Side-chain changes in a nanobody against an isochorismatase-like protein

The starting design was a nanobody (VHH) modelled against a largely helical face of an isochorismatase-like domain-containing protein from Actinomycetes. All structures and binding outcomes here were computed, and none was measured in an experiment.

Target sequence: MSANPVLAGLDGSGALLVVDVQRSFGDPAYLAGYGLDDAASDALVTAIDTIAALVEVARNAELPVVWIELASDPQQPWGSSNWLHGGDPTVMSADEPCIVGTPGADWYGVTPLPGDTRVAKKHYSGFHQTDLDARLREEGIDWVIVAGLTTECCVAATATDAMQNGFPVLIATDATAAYDVRIHTNALEQLALSVARLTTTSELAEALQSTRTESERESTHA

Starting nanobody: QVQLVESGGGLVQPGGSLRLSCAASGFIFIVYAMNWVRQPPGKGLEWVSGISRFGLLIVYADSVEGRFTIIRDNDKKMVYLQMTSLKTEDTAVYYCAKDTGDGGSIFKGDYDHEGQGTQVTVSS

Computed backbone of the complex, before any changes:
């Protein structure tokens, strides 16, 4: 049996990038103002549950898990974002997500293990003004799986930058969500055009298990 | 190949309790939501309960909510159904099932069940 189509053309080492699975973005208690209907709420809970499963899939396949977190800093307001949302470009709102040192910045439904790579960001992309690219190259990573929250925003921005930096990108479509199901679907359609290969967590699990089985057969040559 | 082995059924009086077990093998257990479904005598399958991959979402049919509890153990690849306050209408063959839904509408009728089931009979 030759390579699974999900992993076709991918050589070398992969990593799982988990983007912004934090209370401000995933905990229903923080999302009252976002206007999620029942379908979007169910999809969000399901996606976080699936991200937890995908992390375990990655660990079982010995893929590094890299945690990307938003770390909003009251001393470094994001002027263009503040402008877009009608605020004072120079003042961070108390409603900003993931303010450093607040419970809103805590992980939700998932937790890094000691020794996992963690990258803090202040913008949408995990690559923008961070050391993520350098960390991935230092660890010998050749391709990435991107999962997390939200599909159209930080996930899309991170996947797009990964592709532009030369990393082949997979997105597990069931391991990401937006606050509107239509927005989630539209974002995935756009990403599939020129950024990423779409797959699912179960397809990835099967593909990674098959690759490991082939490697184990070859190494048990005696 | 997928194997789901149900056990723990039996004859019990109304108001009694039973705990059903399901041992899973032959597939990557942690990437699937799991369900209990049942087939009453002379009837088609009806969905009973579902549990997401890591239990962040648990759902019950109205007829069993408050009386049944679904549990999963990913390390042991087991699903359980703790049943209390059993009624004669709970009499059925109970199956566990691997959910094959896409995640947008979990616990729909899109699931695989391959086991023999376990008979629950509630009778005075």
């Amino acid at each position: 049996m030759s390579a699974n189509p999900v992993l076709a053309g991918l050589d070398g080492s992969g990593a799982l990038l988990v983007v912004d699975v934090q209370r401000s973005f995933g905990d229903p208690a923080y999302l009252a103002g976002y206007g999620l209907d029942d379908a979007a709420s169910d999809a969000l809970v399901t996606a976080i549950d699936t991200i937890a499963a995908l992390v375990e899939v990655a660990r079982n396949a010995e893929l590094p898990v890299v945690w990307i977190e938003l770390a909003s800093d009251p001393q470094q307001p994001w002027g263009s974002s503040n402008w877009l949302h009608g605020g004072d470009p120079t003042v961070m709102s108390a409603d900003e997500p993931c303010i450093v040192g607040t419970p809103g910045a805590d992980w939700y439904g998932v937790t890094p293990l000691p020794g996992d790579t963690r990258v803090a960001k202040k913008h949408y992309s995990g690559f923008h003004q961070t050391d993520l690219d350098a960390r991935l190259r230092e660890e010998g990573i050749d391709w990435v799986i991107v999962a997390g929250l939200t599909t159209e925003c930080c996930v899309a921005a991170t996947a797009t930058d990964a592709m532009q930096n030369g990393f082949p990108v997979l997105i597990a479509t069931d391991a990401t969500a937006a606050y509107d199901v239509r927005i989630h679907t539209n974002a995935l359609e756009q990403l599939a055009l020129s950024v990423a290969r779409l797959t699912t967590t179960s397809e990835l699990a099967e593909a990674l298990q098959s690759t490991r089985t082939e490697s184990e057969r070859e190494s048990t040559h005696a | 190949q997928v194997q789901l082995v149900e056990s723990g059924g039996g004859l019990v009086q109304p108001g009694g309790s039973l705990r059903l077990s399901c041992a899973a093998s032959g597939f990557i257990f942690i990437v699937y939501a799991m369900n209990w479904v049942r087939q009453p005598p002379g009837k088609g399958l009806e969905w009973v309960s579902g549990i997401s991959r890591f239990g962040l979402l648990i759902v019950y049919a109205d007829s069993v909510e408050g009386r049944f509890t679904i549990i999963r153990d990913n390390d042991k690849k087991m699903v359980y159904l703790q049943m209390t306050s059993l009624k004669t209408e709970d009499t059925a063959v109970y199956y566990c099932a691997k959910d094959t839904g896409d995640g947008g509408s979990i616990f729909k009728g899109d699931y695989d069940h391959e086991g023999q089931g376990t008979q629950v009979t509630v009778s005075s």

Numbering runs sequentially along each chain, with no antibody scheme. In the binder's CDR1, Ile28, Val31 and Tyr32 lay against the target helix spanning Thr201 to Gln209, while Ile30 rested on target Glu56. In CDR2, Ser52 through Leu56 surrounded target Asp49 with hydrogen bonds, mostly from the backbone. Each mutant was built on and compared with the reference, meaning the best design up to that point.

G55R+D102R scored far below the starting design. Binder Gly55 had given a backbone hydrogen bond to target Asp49, and Asp102, in CDR3, had only grazed target Asp174. The mutant could not be placed reliably. The loop around Asp49 may need glycine's flexibility, although neither change was tested alone.

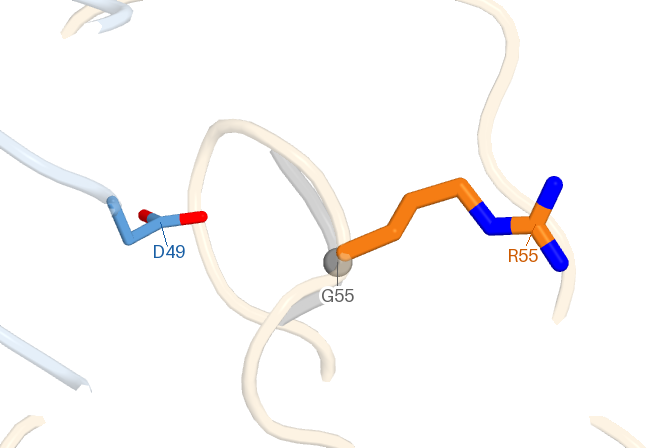
G55R near target Asp49, with the old side chain in gray, the new one in orange and target residues in blue. The close-ups each come from a single predicted structure, whose polar contacts are dashed; the text counts only contacts that most of the models share.

L56H+D102R was predicted to impair binding severely. Binder Leu56 had packed against target Ile48 and Asp49, and the mutant had no dependable pose. A polar imidazole may be a poor substitute for leucine beside Ile48, but D102R could also have been responsible.

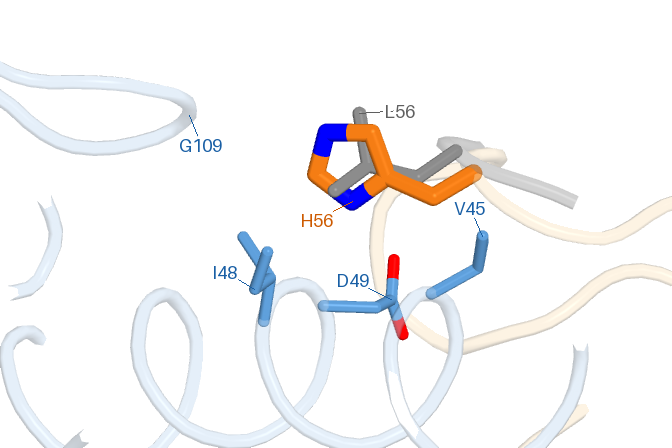
L56H with target Val45, Ile48, Asp49 and Gly109.

With V31W+F54R, computed binding went down sharply. Binder Val31 had sat against target Thr201, Ser202 and Ala205, and Phe54 against Ala52, Ala53 and Glu56. Tryptophan may have been too bulky for the valine's place, but with two changes and no trustworthy pose, the cause stayed open.

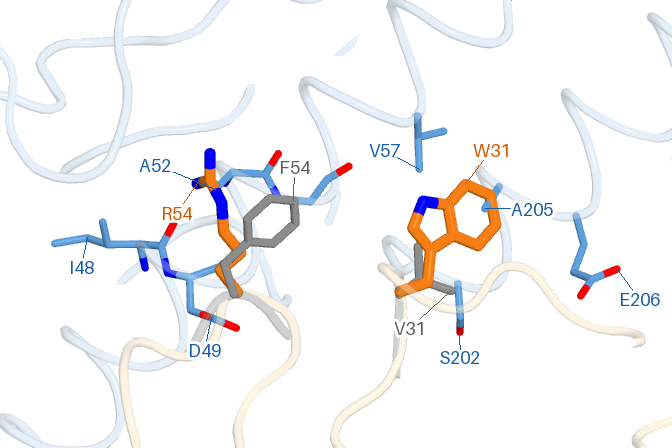
V31W+F54R laid onto the earlier design's pose, with target residues including Asp49, Ala53, Ser202 and Ala205.

L57R gave a much poorer predicted binder. Leu57, in the binder's CDR2, had only brushed target Val45 and Thr46, yet the mutant found no convincing placement. Those slight contacts did not explain so large a drop.

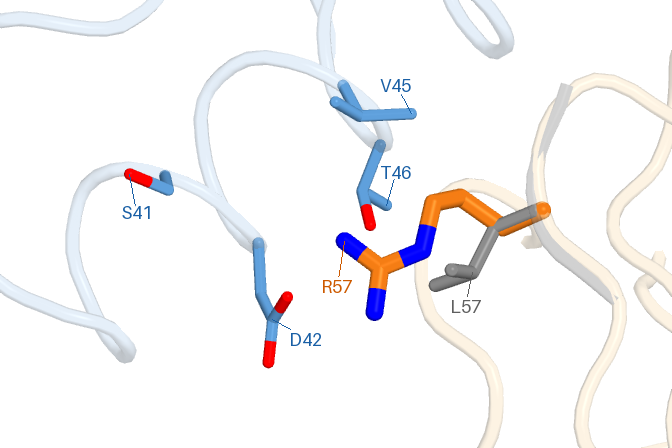
L57R laid onto the earlier design's pose, beside target Ser41, Asp42, Val45 and Thr46.

F54Q was predicted to boost binding greatly and became the reference. Like phenylalanine, binder Gln54 packed against target Ala52 and Ala53 and held Asp49 through a backbone hydrogen bond. It also leaned on Asp49 and hydrogen-bonded to Glu56, where the ring had merely packed. Elsewhere, binder Tyr32 gained a hydrogen bond to target Glu206. An amide probably suited this spot between two carboxylates better than an aromatic ring.

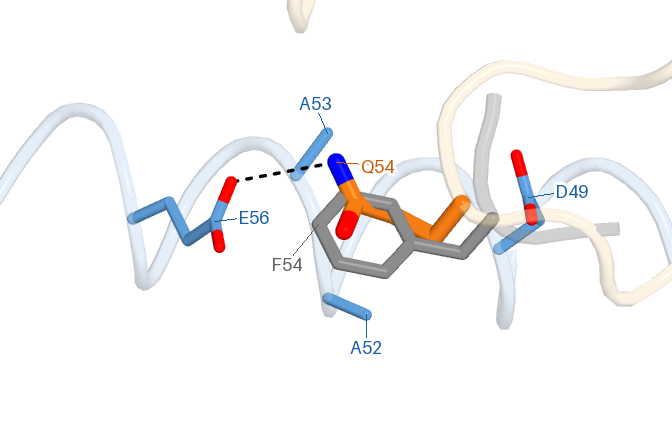
F54Q with target Asp49, Ala52, Ala53 and Glu56.

I30Q scored far below the new reference. Binder Ile30 had packed against target Glu56, whereas Gln30 only skimmed Ala53, Glu56, Val57 and Asn60. The bond from binder Tyr32 to target Glu206 also disappeared. The branched hydrophobic side chain seemingly seated CDR1 better than a flexible polar one.

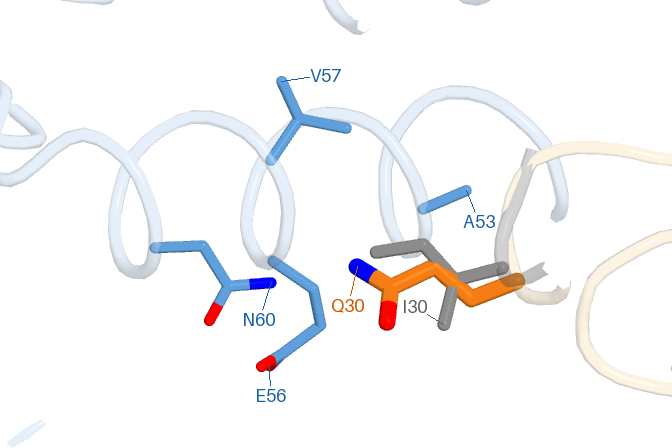
I30Q with target Ala53, Glu56, Val57 and Asn60.

I28R was predicted to diminish binding heavily. Binder Ile28 had covered target Ala205, Glu206 and Gln209, and the mutant's placement was uncertain. A nearby glutamate might look inviting for arginine, but compact nonpolar packing on this helix apparently mattered more.

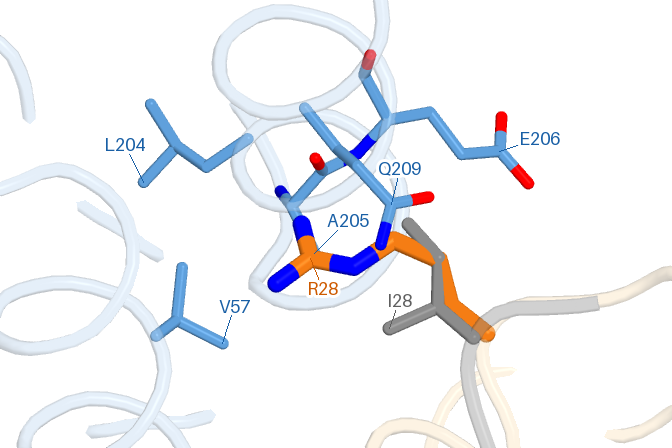
I28R laid onto the earlier design's pose, with target residues including Ala205, Glu206 and Gln209.

V31L+G104Q sent computed binding steeply down. Binder Val31 had fitted against target Thr201, Ser202 and Ala205, while Gly104, in CDR3, had lightly touched Thr46. No reliable pose emerged. Both mutants that enlarged residue 31 fared badly, which suggested limited room, though each carried a second change.

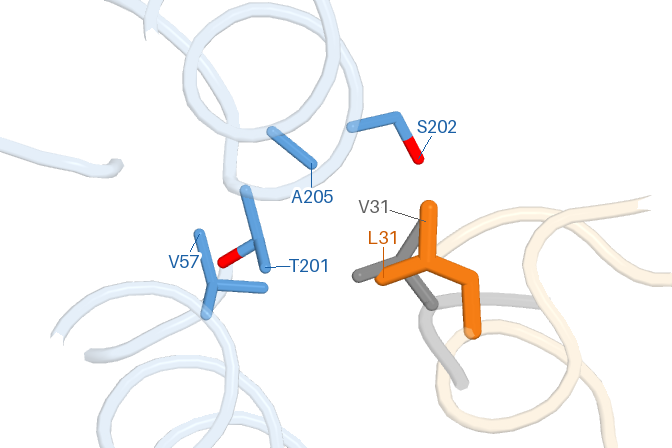
V31L with target Val57, Thr201, Ser202 and Ala205.

L56S made a far poorer predicted binder. Binder Ser56 kept the backbone hydrogen bond to target Asp49 and added another bond to it, but gave up leucine's packing on Ile48. Binder Ser52 also stopped packing against Asp49, and binder Asp102 came near the like charge of target Asp174. The extra hydrogen bond apparently could not repay the lost hydrophobic contact and these shifts.

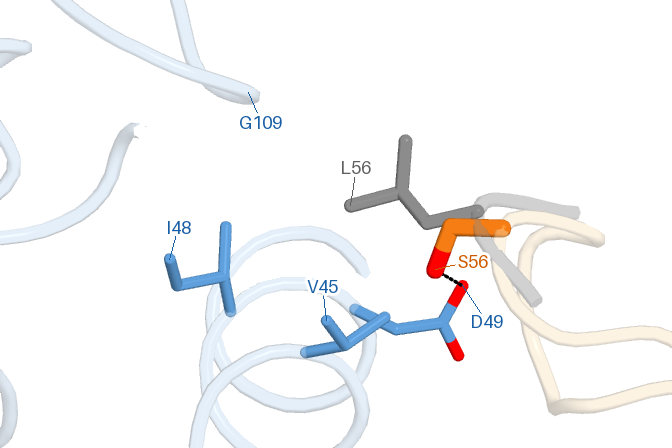
L56S with target Val45, Ile48, Asp49 and Gly109.

L56R+G104A scored far below the reference. Binder Arg56 retained leucine's contacts with target Ile48 and Asp49 and added packing and a hydrogen bond with Tyr108, while Ala104 made no lasting contact. These contacts did not account for the loss, although partly burying a charge beside Ile48 may have been costly.

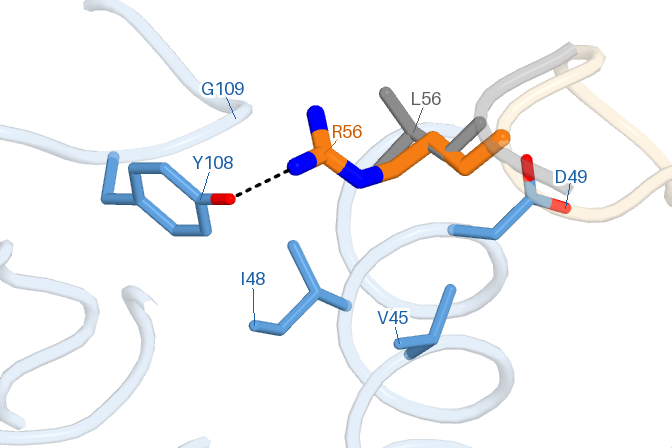
L56R with target Val45, Ile48, Asp49, Tyr108 and Gly109.

R53W+G104N was predicted to impair binding greatly. Binder Arg53 had made a backbone hydrogen bond to target Asp49, a hydrogen bond to Thr50 and a salt bridge to Asp174, and had packed against Thr50 and Ala53. The mutant lacked a credible pose. The indole may have crowded this site, but its effect could not be separated from that of G104N.

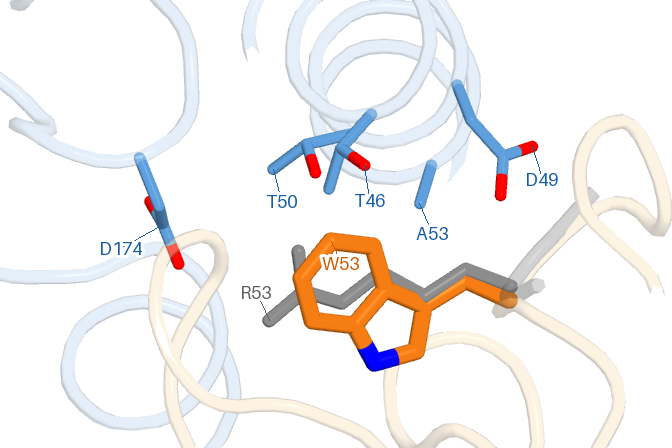
R53W with target Thr46, Asp49, Thr50, Ala53 and Asp174.

For R53W+L56V, computed binding went down by a wide margin. Both changes fell in the binder loop holding target Asp49, and the complex could not be modelled with confidence. Besides any crowding by tryptophan, the shorter valine may have fallen short of target Ile48.

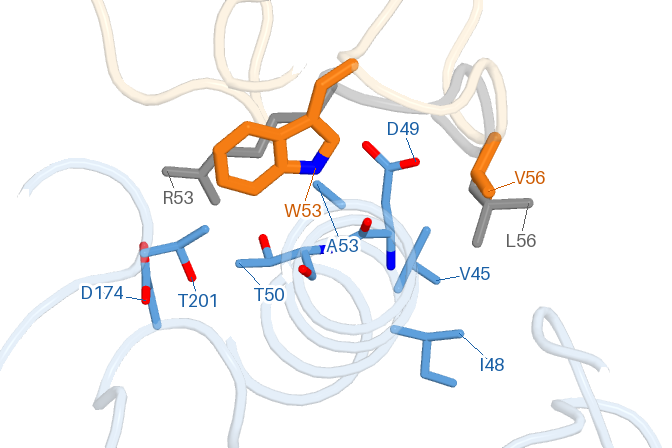
R53W+L56V with target residues including Ile48, Asp49, Thr50 and Asp174.

R53H+G104K was a much poorer predicted binder. Histidine replaced the binder arginine that had reached target Asp174, and lysine put a long, charged chain where glycine had grazed target Thr46. Without a dependable pose, neither change could be singled out.

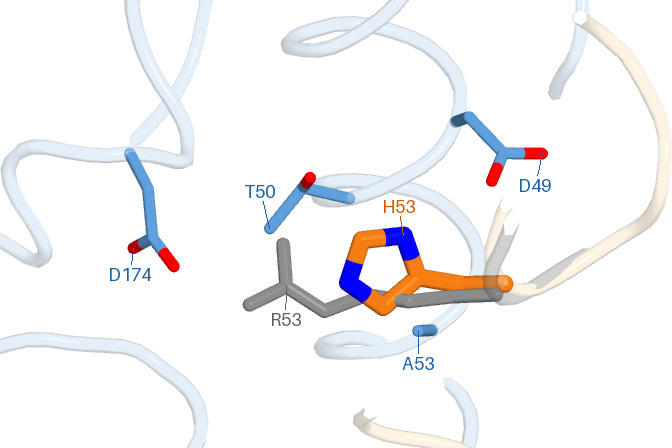
R53H with target Asp49, Thr50, Ala53 and Asp174.

S52A+R53P was predicted to improve binding and joined F54Q in the reference. Binder Ala52 still packed against target Asp49 but lacked serine's hydrogen bond. Pro53 only brushed Asp49 and Ala53, giving up arginine's hydrogen bonds and salt bridge, and binder Tyr32 lost its bond to target Glu206. The contacts therefore did not explain the gain. Proline may have stiffened CDR2 in a suitable shape, though the two changes were not separated. Loss of the salt bridge alone was thus an unlikely explanation for the earlier results at position 53.

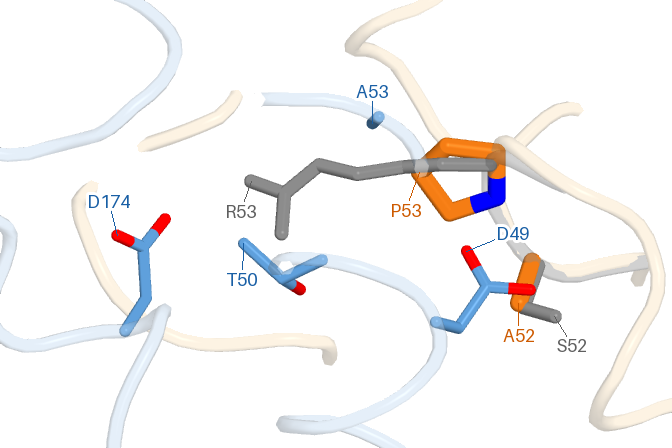
S52A+R53P with target Asp49, Thr50, Ala53 and Asp174.

L57R+G104H scored far above that reference, and both changes were kept. Binder Leu57 had by then been resting on target Val45. Arg57 preserved that contact and added packing and a salt bridge with Asp42, plus a hydrogen bond to Thr46. Binder Gly104 had lacked a steady partner, whereas His104 settled against target Ala43, Ala47, Asp174, Ala177 and His184 and hydrogen-bonded to the backbone of Asp174 and Thr176. An imidazole offers both a flat packing face and polar nitrogens, which plausibly suited this meeting of helices and loop. Since L57R alone had scored far below the starting design, its value seemed to depend on His104, the intervening CDR2 changes, or both. G104H was never tested alone, so the gain belonged to the pair.

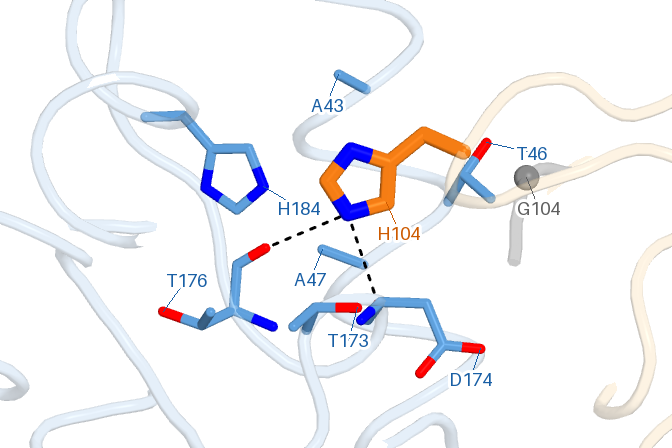
G104H with target residues including Ala43, Ala47, Asp174, Thr176 and His184.

The best design overall was S52A+R53P+F54Q+L57R+G104H, a far better predicted binder than the start, with a confidently modelled interface.

Its sequence: QVQLVESGGGLVQPGGSLRLSCAASGFIFIVYAMNWVRQPPGKGLEWVSGIAPQGLRIVYADSVEGRFTIIRDNDKKMVYLQMTSLKTEDTAVYYCAKDTGDGHSIFKGDYDHEGQGTQVTVSS

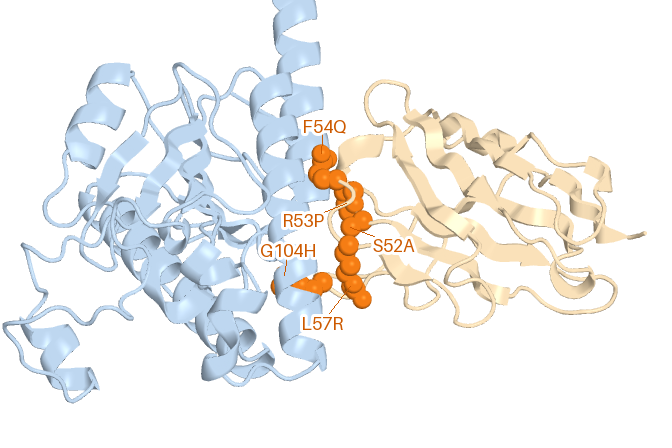
The whole final complex, with the target in pale blue, the binder in pale orange and side chains that differ from the start as orange spheres.

Against this target, the predictions favored compact hydrophobic side chains in the binder's CDR1: Ile28 and Val31 on the helix around target Ala205, and Ile30 on target Glu56, with binder Tyr32 alongside on Ser202. In CDR2, they favored backbone hydrogen bonds from residues 54 to 56 to target Asp49, with polar glutamine at 54, glycine at 55 and leucine at 56 covering target Ile48. The bond from Gln54 to target Glu56 was absent from the best design, so it appeared dispensable. Alanine and proline were favored together at binder positions 52 and 53, as were Arg57, reaching target Asp42, and His104, meeting the target loop around Asp174.

The predictions argued against polar or charged replacements at binder positions 28, 30 and 56, and against Arg57 as a lone change to the start. Larger residues at 31, aromatic rings at 53 and arginine at 54, 55 or 102 also looked unfavorable, though that evidence came only from paired changes. Overall, they favored preserving the hydrophobic packing and the backbone hold on target Asp49, and adding polar contacts only where those stayed intact.